# Nanobody variants against quinol monooxygenase YgiN

The target is the bacterial quinol monooxygenase YgiN, or possibly one domain of it. The site combines a helical surface with a nearby strand and the loop leading into it.

Target sequence: MVKVGLFVRLEARPGKEADVEAFLRDGLAVVQQELATITWYAIKLGPSTYGIFDTFADDAGRQAHLTGRVAAALMGRADELLSQVPVIEKIDILAAK

Starting nanobody: EVQLLESGGGEVQPGGSLRLSCAASGFTLSDYIMSWYRQAPGKQREWVSTITRDGFTTYAESVKGRFTISRDNAKNTLYLQMSSLRAEDTAVYYCAKFVPIPLSDNRIILKKAYWGQGTLVTVKP

Folding the sequences together gives this model.
């Protein structure tokens, strides 16, 4: 049962939109190795705006994800790909289906 | 006090190899995500490679297959083994410690908090 989540908005630099999409699609294979990450969605919110929404059973799984392989990959490419520093929001899940 | 000290740079012929070191003090290196960055004259710093706490490694496409990041936890030291060096690899190389910074109870930013002074790698034309 998911109880907590994370949301981050990713603003692509002009001309980097396709690279952000590729980065996000590649992230699925990496995150599938994270047993504590219950759901993971890479999302497109607008022409240059993307995001990641993911859920965990508890804070321990969430903390593992924040220091995990997808976070490290984002850290390495954020300056190249993104026009804004990503701000990660910690979420309490009030209801899920 | 957190300190990072890069060494091992120098001049090398094309196709040559170098091993860079980053000695860390003031923290346990294996508890953090650690990265190498480089900056050529007149250019912005660019990411080179990252190692995660569990030892997973990633590389920029331009260095994949030629560079290997590693660490020695007993010596608290990060390494970058560089091979098949090219003129475009000429840069000052920096190691960096990743530090997530809380903005509030619910919000975090991802930030590279610490850089060493760098070590110069020059690949001769």
């Amino acid at each position: 049962m998911v109880k907590v989540g994370l949301f981050v908005r990713l603003e692509a630099r002009p001309g980097k939109e396709a690279d952000v999409e590729a980065f996000l699609r590649d992230g699925l294979a990496v995150v599938q190795q994270e047993l504590a990450t219950i759901t993971w969605y890479a999302i497109k919110l607008g022409p240059s705006t993307y995001g990641i929404f993911d859920t965990f059973a508890d804070d321990a799984g969430r903390q593992a994800h924040l220091t995990g392989r997808v976070a490290a990959a984002l850290m390495g490419r954020a300056d190249e790909l993104l026009s804004q520093v990503p701000v990660i929001e910690k979420i309490d899940i009030l209801a899920a289906k | 006090e957190v300190q990072l000290l890069e060494s091992g740079g120098g001049e090398v012929q094309p196709g040559g190899s170098l091993r860079l070191s980053c000695a860390a003090s003031g923290f346990t290196l294996s508890d953090y995500i650690m990265s190498w960055y480089r900056q050529a004259p007149g250019k912005q710093r660019e990411w080179v490679s990252t190692i995660t706490r569990d030892g997973f490694t990633t590389y920029a496409e331009s260095v994949k297959g030629r560079f290997t990041i590693s660490r020695d936890n007993a010596k608290n030291t990060l390494y970058l083994q560089m091979s098949s060096l090219r003129a475009e690899d000429t840069a000052v190389y920096y190691c960096a410690k990743f530090v997530p910074i809380p903005l509030s109870d619910n919000r975090i930013i991802l930030k590279k908090a610490y850089w060493g002074q760098g070590t110069l790698v020059t690949v001769k034309p």

All structures and outcomes here are model predictions, and none comes from an experiment. Numbering is sequential along each chain and follows no antibody scheme.

In the starting design, the first lead, CDR1, CDR2 and framework W47 face the target's helical stretch around L66–R77. CDR3 reaches from that stretch to target V85–K90.

Step 1. The substitutions are F56→E in CDR2 and I109→L in CDR3. F56 rests against target R69, and I109 against target V85 and V87. The predicted effect is strongly negative. The variant has no reliable pose, so contacts cannot explain the result, and neither change can be singled out.

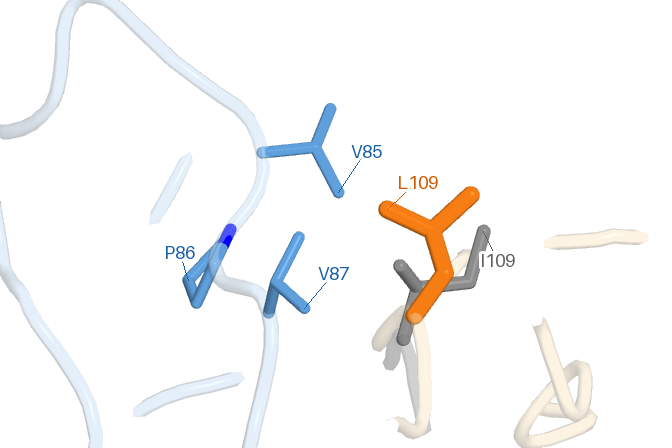
I109→L beside target V85, P86 and V87, with the old side chain gray, the new one orange and target residues blue. Dashes in these pictures mark polar contacts in a single prediction; the description keeps to bonds found in a majority of the models.

Step 2. D54→A replaces the CDR2 residue that forms a salt bridge with target R69, while I109→T changes the side chain on target V85 and V87. The pair is predicted to weaken binding greatly. The pose is uncertain, but losing either the charge pair or some nonpolar surface could be responsible.

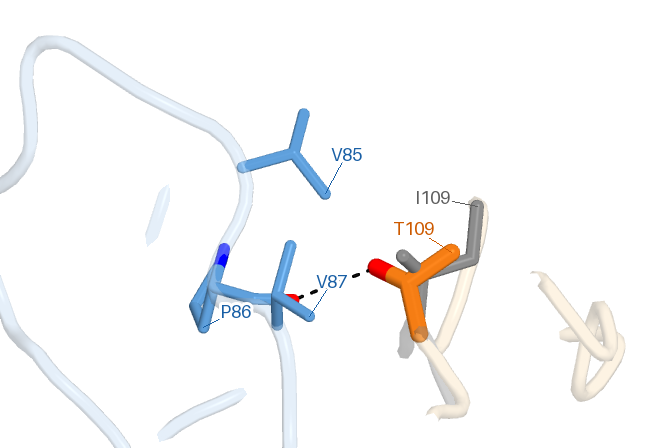
I109→T next to target V85, P86 and V87.

Step 3. F56→Q alone exchanges the ring against target R69 for a polar amide. The predicted effect is negative. No dependable pose emerges, though a plausible reading is that an aromatic face covers arginine's long side chain better than glutamine does.

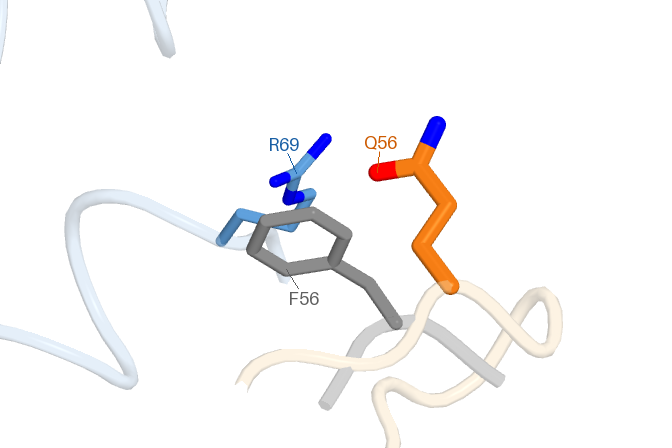
F56→Q with target R69.

Step 4. L110→D puts an acid in CDR3, where leucine contacts target M75 and I88. Binding is predicted to weaken sharply. The variant cannot be placed with confidence. A carboxylate would probably shed water between these nonpolar residues without gaining a charged partner.

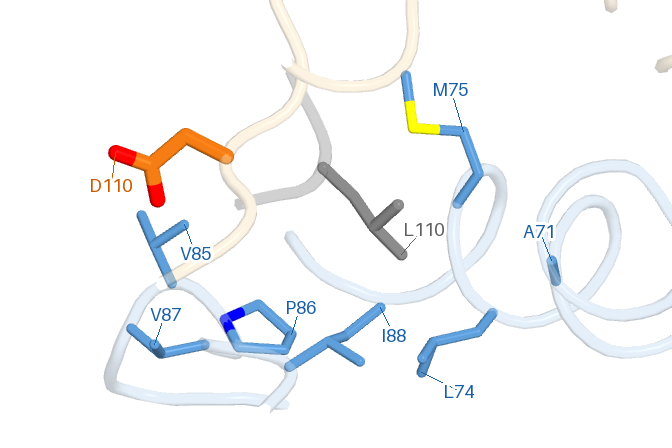
L110→D laid onto the earlier design's pose, near target L74, M75 and I88.

Step 5. T50→Y enlarges a CDR2 residue that only grazes target A72, and R107→L replaces a CDR3 residue lying against target V87. Together they are predicted to weaken binding. Without a trustworthy pose, the cause stays open.

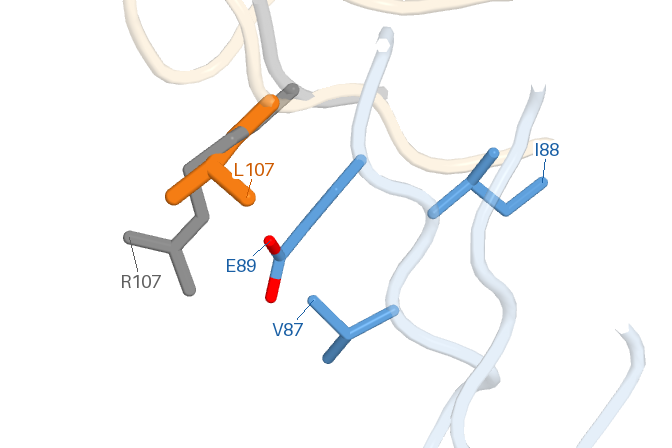
R107→L alongside target V87, I88 and E89.

Step 6. T52→Y and F56→W enlarge two CDR2 residues that both touch target R69. The predicted effect is negative, and the starting design remains the current lead. The pose is unresolved, so crowding by two large rings around one arginine is only a possibility.

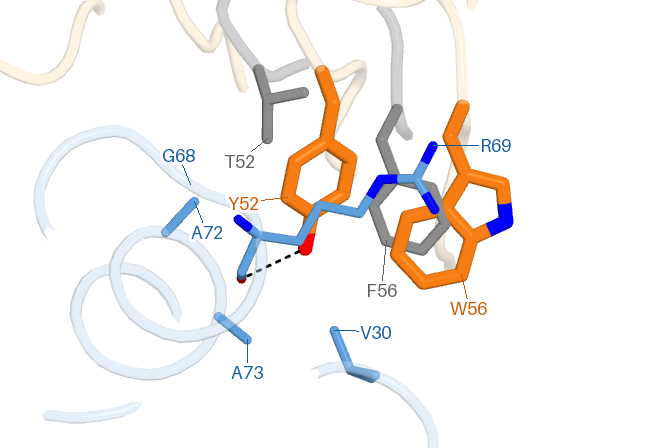
T52→Y and F56→W near target V30, R69, A72 and A73.

Step 7. F56→W now comes alone, changing the ring on target R69 while T52 stays. It is predicted to strengthen binding greatly, and this variant becomes the current lead. W56 keeps the R69 contact and adds target V30 and A73, suggesting that the broader indole covers nonpolar surface beyond phenylalanine's reach. The comparison also implicates T52→Y in step 6.

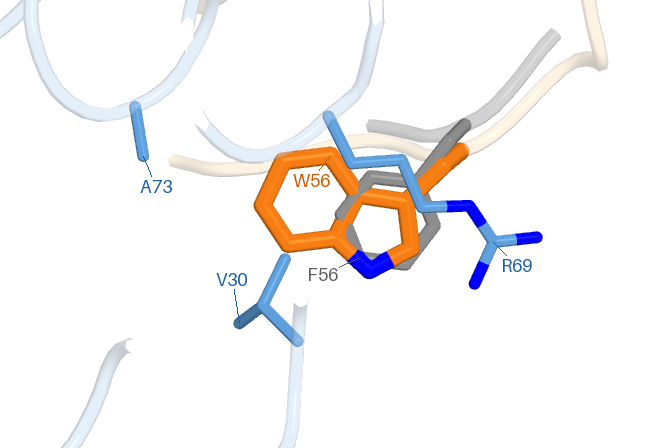
F56→W with target V30, R69 and A73.

Step 8. With W56 in place, T52→F puts a ring where threonine meets target R69. The predicted effect is strongly negative. There is no reliable pose, but both tyrosine and phenylalanine fare poorly alongside W56, which suggests that position 52 has little room.

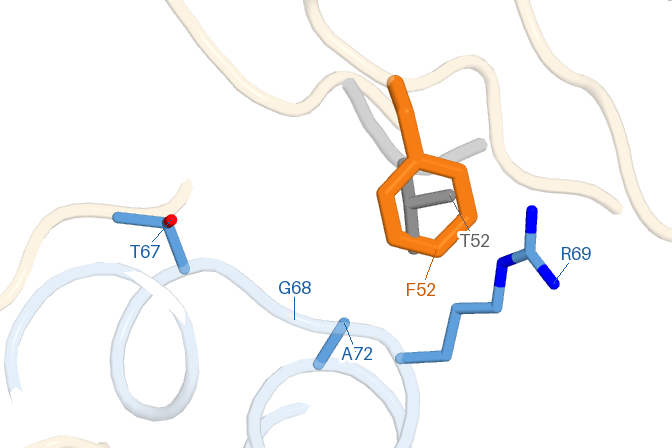
T52→F beside target T67, G68, R69 and A72.

Step 9. L110→N and K112→W alter CDR3, where L110 touches target M75 and I88 and K112 forms a salt bridge with target D79. The predicted effect is positive, and both substitutions carry forward. N110 retains only M75, while W112 gives up the salt bridge to lie against M75 and hydrogen-bond to its backbone. The indole's contacts may outweigh the losses, although the two changes are not separated.

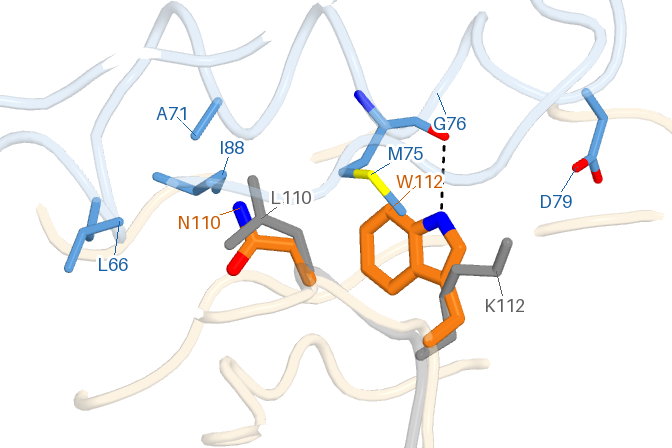
L110→N and K112→W among target M75, G76, D79 and I88.

Step 10. F98→E replaces a CDR3 ring that contacts target T67, A71 and M75 in the current lead. A large weakening of binding is predicted. E98 keeps only M75, and binder W56 loses target A73. As in step 4, an acid seems poorly suited to the nonpolar surroundings of M75.

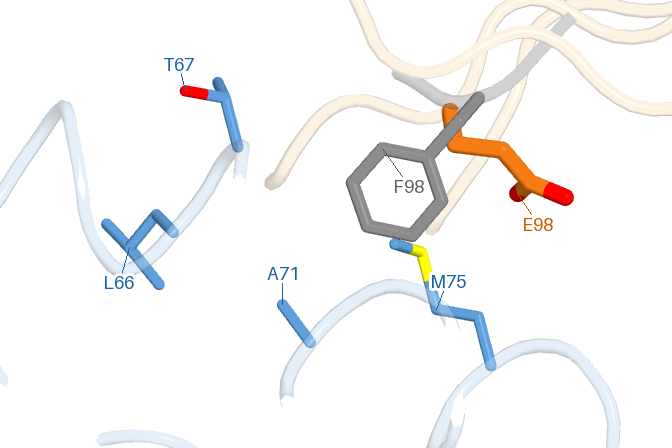
F98→E near target L66, T67, A71 and M75.

Step 11. N110→W enlarges a residue whose only contact is target M75. Predicted binding is essentially unchanged, so the current lead keeps N110. W110 touches target L66, A71, L74, M75 and I88 and hydrogen-bonds to the L66 backbone. These contacts do not explain the neutral result; a fuller interface need not be a better one.

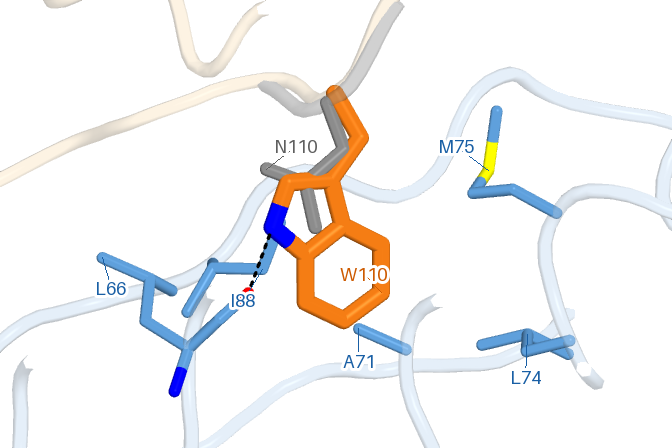
N110→W amid target L66, A71, L74, M75 and I88.

Step 12. R53→G in CDR2 and P100→D in CDR3 both concern target T67, which hydrogen-bonds with R53 and rests against P100. The predicted effect is strongly negative. G53 only brushes T67, D100 has no lasting contact, and the pose shifts. Binder I33 gains target A71, T50 gains A72, and R45 forms a salt bridge with D79. However, binder W47 loses target R77, and both T52 and D54 lose R69. The original pair may help position the loops, through their T67 contacts or their backbone preferences.

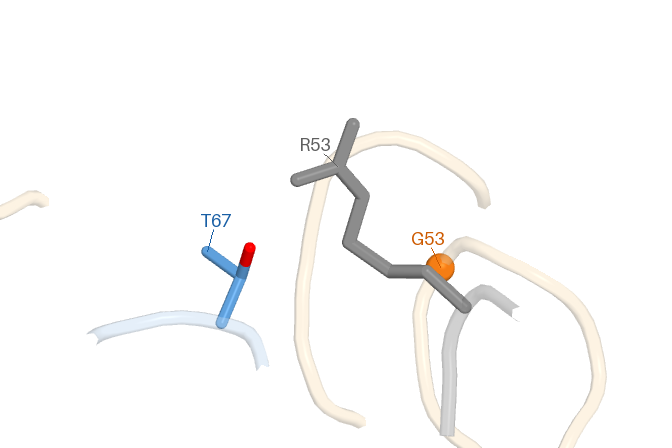
R53→G beside target T67.

Step 13. F98→L trims the side chain on target T67, A71 and M75, while N110→L restores leucine where asparagine touches M75. The combination is predicted to strengthen binding and becomes the current lead. L98 contacts only M75, L110 spans M75 and I88, and binder I108 moves its packing from target K90 to I88. A more continuous nonpolar patch is a likely reason, though neither substitution can take sole credit.

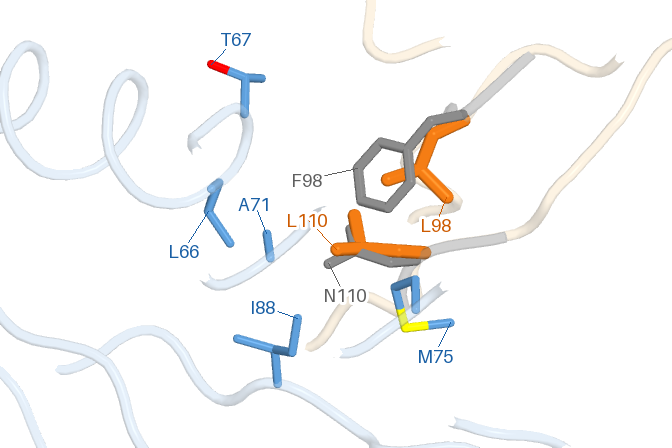
F98→L and N110→L with target T67, A71, M75 and I88.

Step 14. W56→L replaces the indole on target V30, R69 and A73, and W112→Y replaces the one that touches and hydrogen-bonds to target M75. Binding is predicted to weaken greatly. L56 retains only R69, Y112 makes no stable contact, and binder W47 loses target R77. New packing of binder T52 and R53 on target G68 and T67 apparently cannot make up for this.

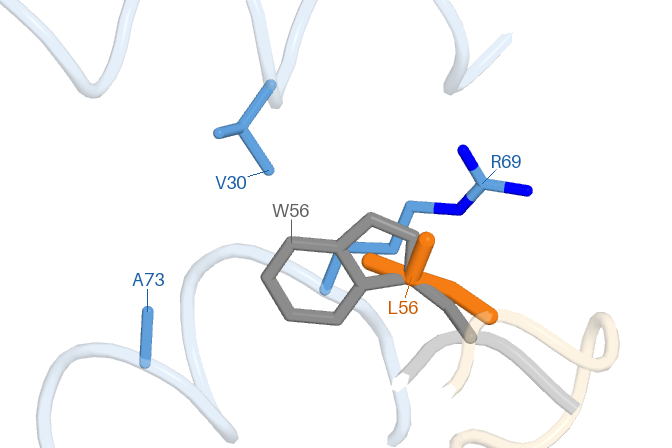
W56→L facing target V30, R69 and A73.

Step 15. W56→L again removes the ring on target V30, R69 and A73, this time with D105→P at a CDR3 position lacking any persistent target contact. The predicted effect is negative. L56 reaches only R69, P105 gains no contact, and binder W47 again loses target R77. Reduced coverage at 56 is the likely shared cause, and the larger drop in step 14 hints that W112 also matters.

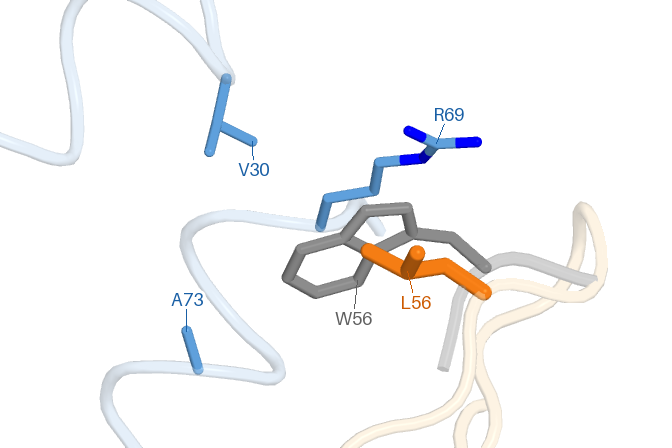
W56→L with target V30, R69 and A73.

Step 16. L98→Y changes a residue on target M75. I108→L changes a CDR3 residue that touches target L66 and I88 and shares a backbone hydrogen bond with I88. The pair is predicted to weaken binding. L108 preserves those interactions, while Y98 keeps M75 and adds a hydrogen bond to the L66 backbone, so the contacts leave the decline unexplained.

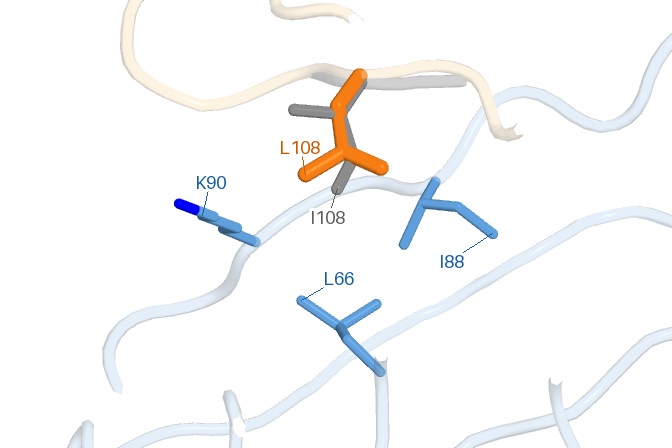
I108→L near target L66, I88 and K90.

Step 17. I108→M and L110→P alter two residues on target I88, which also touch target L66 and M75 respectively. The predicted effect is negative. M108 keeps its packing and backbone bond with I88 but loses L66, while P110 retains both partners. Binder I33 and T52 gain target A71 and G68, but W47 loses target R77 and R53 its hydrogen bond to T67. The lost packing or proline's backbone constraint may be responsible.

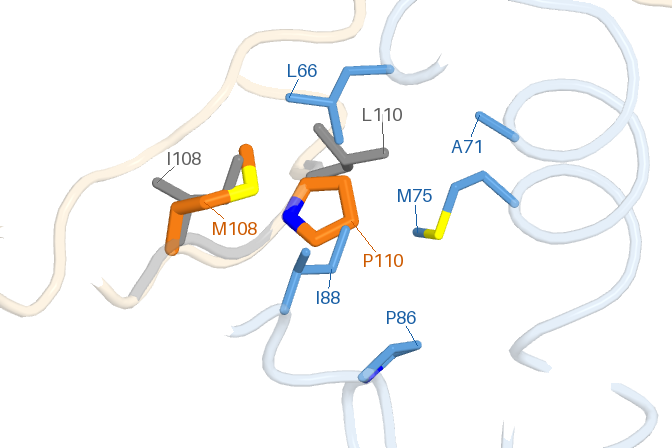
I108→M and L110→P among target L66, M75 and I88.

The best design overall comes from step 13. It differs from the start by F56→W, F98→L and K112→W, which together are predicted to strengthen binding greatly.

Final nanobody: EVQLLESGGGEVQPGGSLRLSCAASGFTLSDYIMSWYRQAPGKQREWVSTITRDGWTTYAESVKGRFTISRDNAKNTLYLQMSSLRAEDTAVYYCAKLVPIPLSDNRIILKWAYWGQGTLVTVKP

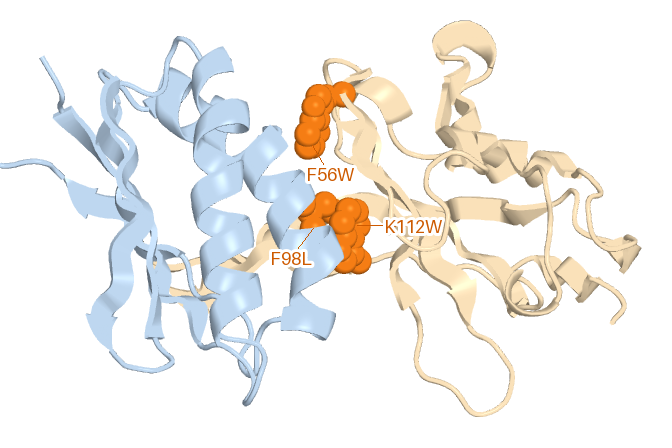
The final complex, with the target pale blue, the binder pale orange and side chains that differ from the start as orange spheres.

On the helical side, the predictions favor tryptophan at binder position 56, covering target V30, R69 and A73. This is the only gain traced to a single substitution. Nearby, the favored design keeps a small T52 and an acidic D54 at target R69, and R53 hydrogen-bonded to target T67. Binder I33 covers target T67 and A72, and framework W47 covers G76 and R77.

Around target M75, the predictions favor uncharged side chains, with L98, L110 and W112 the best combination tried. Position 110 appears tolerant of size, since asparagine and tryptophan fare alike. Along the strand, binder N106 and I108 make backbone hydrogen bonds to target K90 and I88, while binder L103, R107 and I109 gather on target V87.

The predictions argue against acids at 98 or 110, aromatic rings at 52 alongside W56, and smaller or polar residues at 56. Substitutions at 53, 54, 100, 108 and 109 appear only in unfavorable pairs, so the case for keeping each of those residues is less certain.